A negatively charged aspartate, flanked by proline and valine on a helical surface, is the most distinctive residue of this site. The target is a Moraxella VapC family toxin from a type II toxin-antitoxin system, and the binder is a nanobody.

Target sequence: MYLIDTNIISEMRKIRHRKADPNLTAWVNSINPSLFYTSIVVMMELQRGVIGKHRTDPEQGKRLQQWFDISVKAIFDKRVLYINDPIADVCASLHVPNPKPENDAWIAATAIAHGMTLVTRNVKDFDGINVAIINPFEFIPPTS

Starting nanobody: EVQLVESGGGLVQAGGSLRLSCVASGITLSGRVNAWYRQPPGNERDWVATIIRSSTLYADSVKGRFTVSRDNAKNTLYLQMNSLEPEDTATYYCWDHNHNIWGQGTLVTVSS

In silico complex, binder last:
Amino acid sequence: MYLIDTNIISEMRKIRHRKADPNLTAWVNSINPSLFYTSIVVMMELQRGVIGKHRTDPEQGKRLQQWFDISVKAIFDKRVLYINDPIADVCASLHVPNPKPENDAWIAATAIAHGMTLVTRNVKDFDGINVAIINPFEFIPPTS
Amino acid sequence: EVQLVESGGGLVQAGGSLRLSCVASGITLSGRVNAWYRQPPGNERDWVATIIRSSTLYADSVKGRFTVSRDNAKNTLYLQMNSLEPEDTATYYCWDHNHNIWGQGTLVTVSS
């Protein structure tokens, strides 16, 4: 099971327009969509980005809001993981002895608590956190 | 040295029960993130359950049938498996997140 980070979901939007990274596209197509989960923190980051875009480009902001409300919520229907007591306890442990960026710690804690692989472009942002992690931009499809 | 040692695996009929144990040495399990994983024959390792302090979390496939617990006095992690199904056949591993340490595994075979 895979916990999909904000930057991966943003790139997935480009697949239907044939503008996504080919390695990420191949990875997404190789995985059963029922194995894709995300975090409520990721959903917040996506909505924050949509709100920000609307301030600078209202037409694109409207298109991104429709994409978020319809496509993202359909892809992750019933597979958005919320913060709960076990996730909060894991997240607390990640900040000691060295504090981490807060959203990254919540996302990693969600993956750790649920035994999921974190899927992100920015693997280095999770340095010092013991989490199973992959970068689908570096995916090499198996020979078949 | 730090070790996790699983035991309690074996052959059981569908609908039966098993209790797995994971004894830790060289570390204290109390207050740590611990988990059970399983690897079905010919498949990848799958997450089963997590415990931290008194909070627990379960994979959907085992929820209501499996219970993870920890005895801090015995430094032992447990997995109570009830209503076992042939799909539960796997090698079961315990894991300590803080040290990234795995046990050697214990085989559970559920016959129909």

All structures and outcomes here come from computer prediction, not measurement. Nanobody residues are numbered sequentially, and every mutation is in the nanobody.

## Mutant 1

Q: T50, in CDR2, packs on the target's A113 and hydrogen bonds to its backbone. What does T50I do?

A: It comes out behind the starting design in the prediction, with no reliable pose. Isoleucine is larger and lacks the hydroxyl, which probably costs the hydrogen bond.

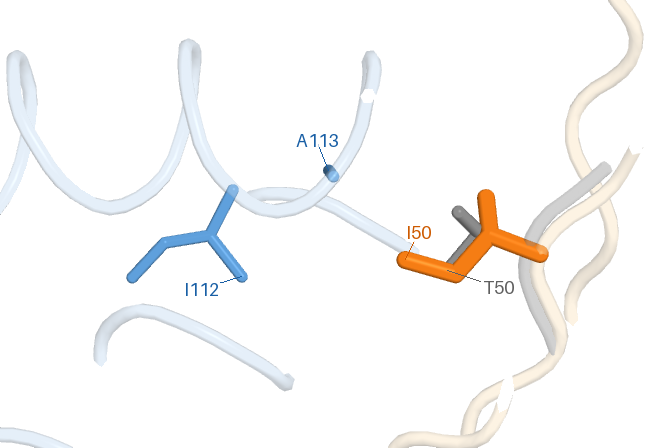
T50I overlaid on the earlier pose near target I112 and A113, with the old side chain gray, the new one orange and target residues blue. These views use one predicted model apiece and draw its polar contacts as dashes; the text counts only contacts that most of the models share.

## Mutant 2

Q: L57, in CDR2, rests against target P86, A113 and H114. How does L57H fare?

A: This mutant falls behind and cannot be placed confidently. A polar ring may suit this largely nonpolar patch less well than leucine.

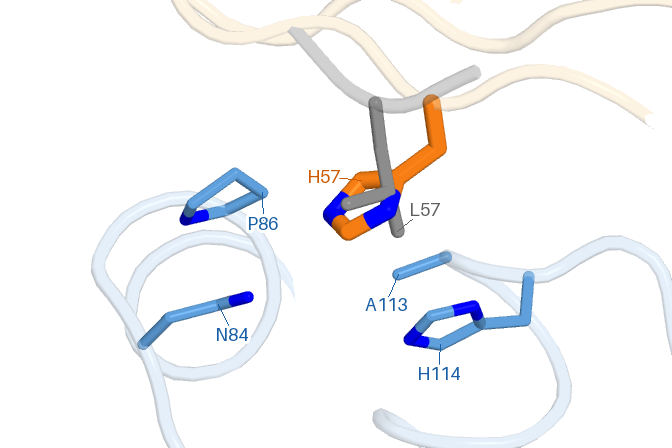
L57H with target P86, A113 and H114.

## Mutant 3

Q: R53, in CDR2, forms a salt bridge with target D89. What happens with R53Q?

A: The prediction puts it behind, its pose uncertain. Neutral glutamine cannot form a salt bridge, the likely cause.

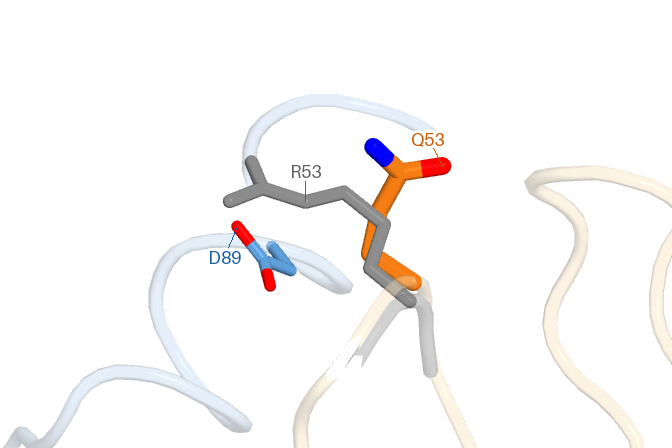
R53Q beside target D89.

## Mutant 4

Q: V33, in CDR1, touches target V90, while R53 pairs with D89. What about V33G with R53Y?

A: The pair comes out behind, without a dependable pose. Nonpolar packing and a positive charge are removed together, and either loss could matter.

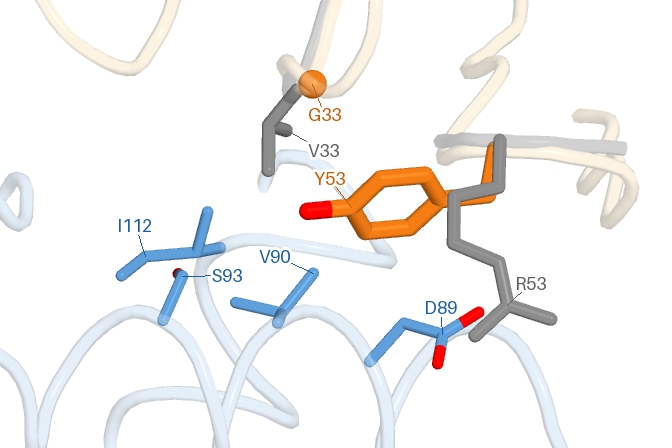
V33G and R53Y overlaid on the earlier pose near target D89 and V90.

## Mutant 5

Q: How do V33L and R53I fare at those same contacts with target V90 and D89?

A: They also trail, and their placement is unclear. Leucine stays nonpolar but adds bulk, while isoleucine offers D89 no charge. The effects cannot be separated.

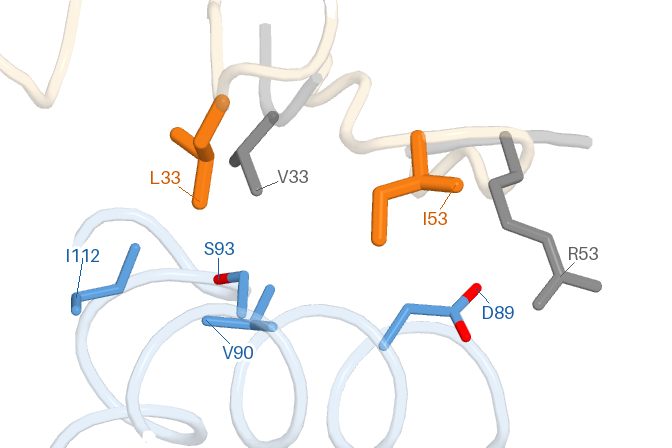
V33L and R53I with target D89 and V90.

## Mutant 6

Q: What if V33Q alone changes the residue against target V90?

A: It lands behind, with no trustworthy pose. A longer, polar side chain is probably a poor partner for the target's valine.

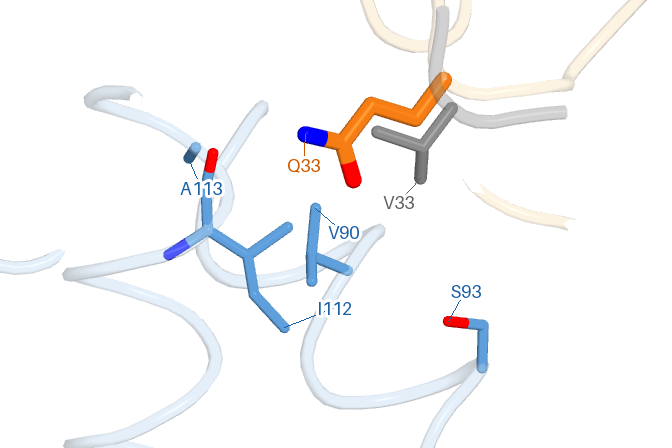
V33Q near target V90 and S93.

## Mutant 7

Q: T50 bonds to target A113, and S55, in CDR2, touches P86. What do T50F and S55K do together?

A: They come out behind, leaving the pose unresolved. Both add bulk that might crowd the interface, and phenylalanine also lacks threonine's hydroxyl. The starting design remains the best design so far.

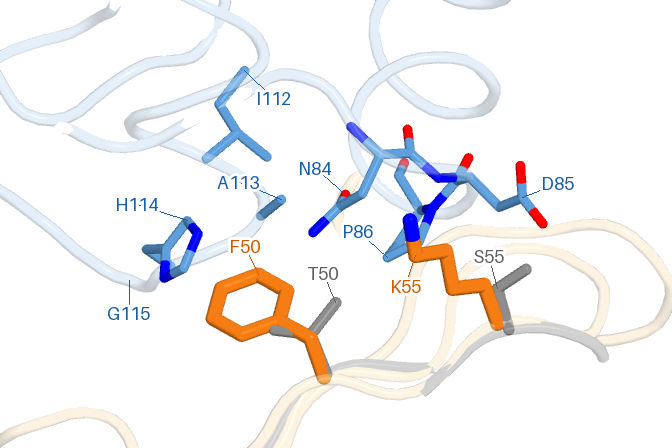
T50F and S55K overlaid on the earlier pose near target P86 and A113.

## Mutant 8

Q: I52, in CDR2, packs against target P86, D89 and V90. What does I52V do?

A: It comes out far ahead in the prediction and becomes the best design so far. Valine touches the same three residues, so the contacts alone do not explain the gain. Having one carbon fewer may let the loop sit more comfortably against the helix.

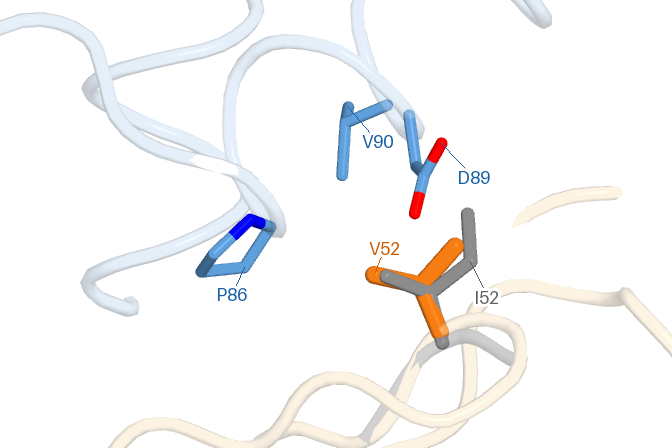
I52V with target P86, D89 and V90.

## Mutant 9

Q: V52 now covers target P86, D89 and V90, and N100, in CDR3, touches N130. What about V52I with N100S?

A: This mutant drops far behind. I52 touches D89 and V90 but misses P86, while S100 hydrogen bonds to N130. Undoing the valine could explain the drop, so serine's own effect is unknown.

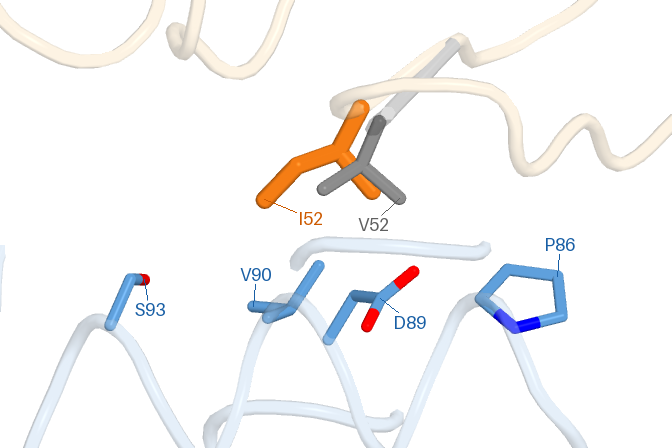
V52I with target P86, D89 and V90.

## Mutant 10

Q: In the best design so far, L57 meets target A113 and H114, and W95, in CDR3, only grazes N130. How do L57G and W95H fare?

A: They finish well behind, with no settled pose. Glycine removes a packing side chain, and replacing tryptophan might disturb the nanobody itself. Either could be responsible.

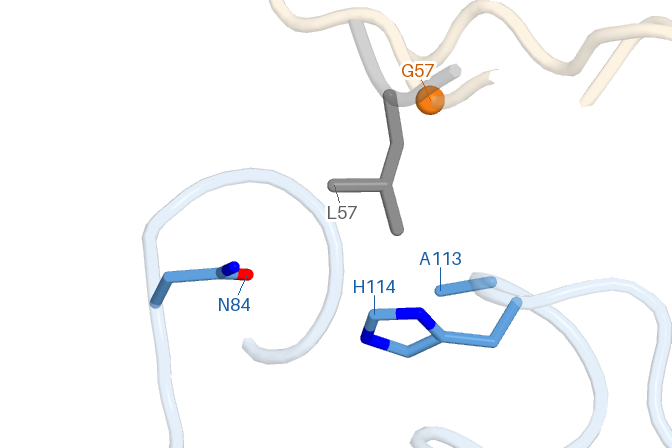
L57G near target A113 and H114.

## Mutant 11

Q: T50 holds the backbone of target A113, and N100 lies against N130. What happens with T50M and N100K?

A: The prediction puts them far behind and finds no convincing pose. Both side chains are longer, and methionine gives up the hydroxyl, but their shares of the loss are unknown.

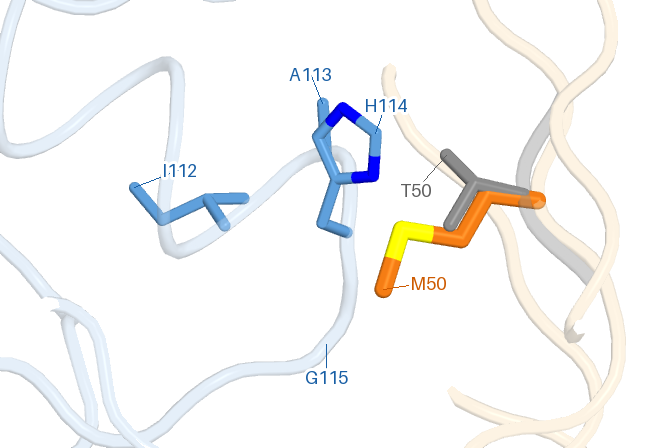
T50M overlaid on the earlier pose near target A113 and H114.

## Mutant 12

Q: With V52 in place, what does T50F alone do at the contact with target A113?

A: It comes out far behind, its placement uncertain. Phenylalanine is thus enough for a loss by itself, probably through bulk, the missing hydroxyl, or both.

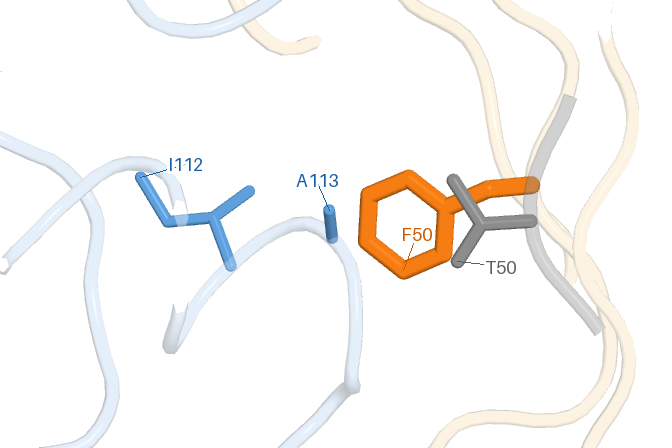
T50F beside target I112 and A113.

## Mutant 13

Q: How does T50Q fare, replacing the threonine bonded to target A113 with another polar residue?

A: It too trails by a wide margin and has no reliable pose. Glutamine can donate hydrogen bonds, so polarity seems insufficient. Threonine's short reach probably matters as well.

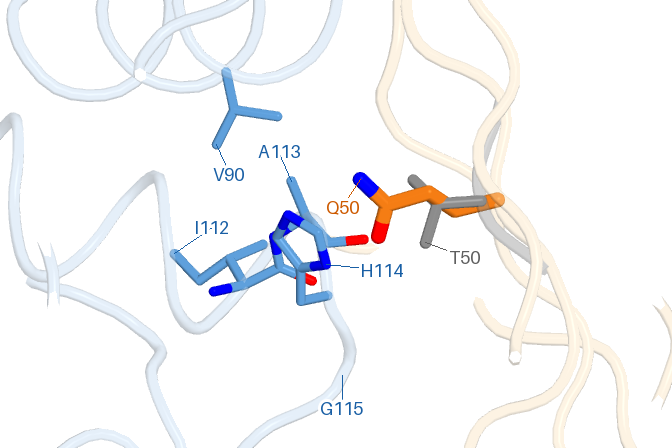
T50Q overlaid on the earlier pose near target I112, A113 and H114.

## Mutant 14

Q: R32, in CDR1, makes no lasting target contact, while L57 packs on target A113 and H114. What about R32H with L57V?

A: The pair comes out ahead and joins V52 in the best design so far. V57 touches P86 and H114, framework residue W47 gains a contact with target M1, and H32 still has no consistent partner. A compact nonpolar residue at 57 may fit better, but neither mutation is tried alone.

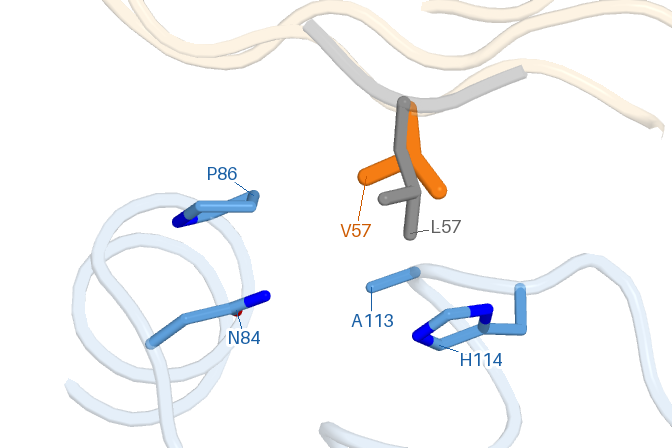
L57V with target P86, A113 and H114.

## Mutant 15

Q: V52 packs on target P86, D89 and V90. H97, in CDR3, touches I112 and N130, with hydrogen bonds to N130 through its own backbone and to N130's backbone. What do V52T and H97Y do?

A: They fall far behind. T52 and the nanobody's S54 gain hydrogen bonds to D89, but T52 loses V90. Y97 reaches L94 yet loses the bond from its own backbone, and N100 leaves N130. The new contacts apparently fail to offset the lost ones, though neither mutation can be singled out.

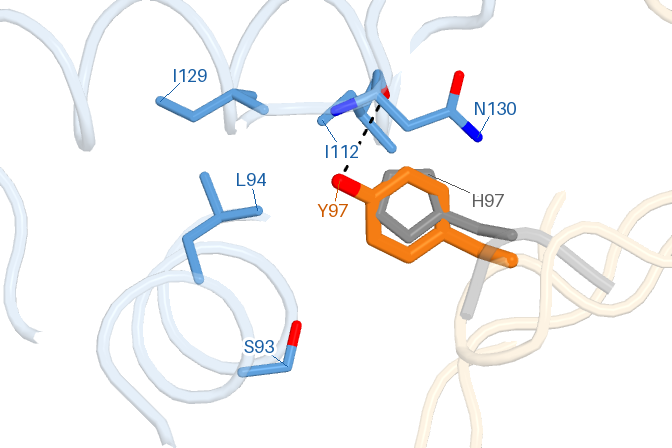
H97Y with target L94, I112 and N130.

## Mutant 16

Q: N100 rests on target N130. What does N100L do?

A: It comes out far behind in the prediction. Leucine still touches N130, but H97's backbone loses its hydrogen bond to that residue. A nonpolar neighbor may shift CDR3 enough to break it.

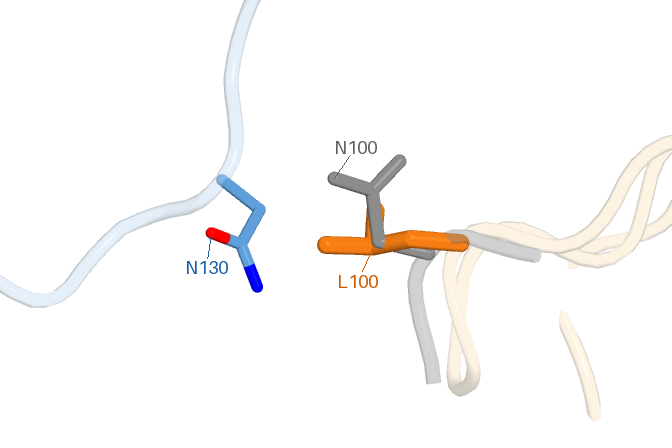
N100L beside target N130.

## What the target wants

The best design overall is mutant 14, carrying R32H, I52V and L57V. It comes out far ahead of the start, and its predicted interface is moderately confident.

Final nanobody: EVQLVESGGGLVQAGGSLRLSCVASGITLSGHVNAWYRQPPGNERDWVATIVRSSTVYADSVKGRFTVSRDNAKNTLYLQMNSLEPEDTATYYCWDHNHNIWGQGTLVTVSS

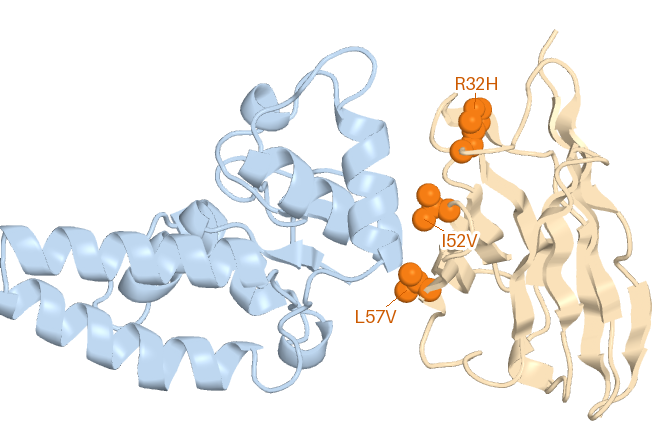
The final complex, with the target pale blue, the nanobody pale orange and the changed side chains as orange spheres.

The predictions favor compact nonpolar side chains against the target's P86, V90 and H114. Valine at nanobody position 52 has the clearest support. Valine also stays at 33 and appears at 57, though there its gain is shared with R32H. In the model, W47 covers target M1, H114 and G115, and S55 touches D85 and P86.

They also favor keeping three polar features: threonine at 50 for the backbone of target A113, positively charged arginine at 53 for D89, and H97 with N100 around N130.

The changes to avoid, by these predictions, are larger residues at 50, loss of the charge at 53, glutamine at 33, histidine at 57 and leucine at 100. New hydrogen bonds do not guarantee a predicted gain when existing contacts are lost.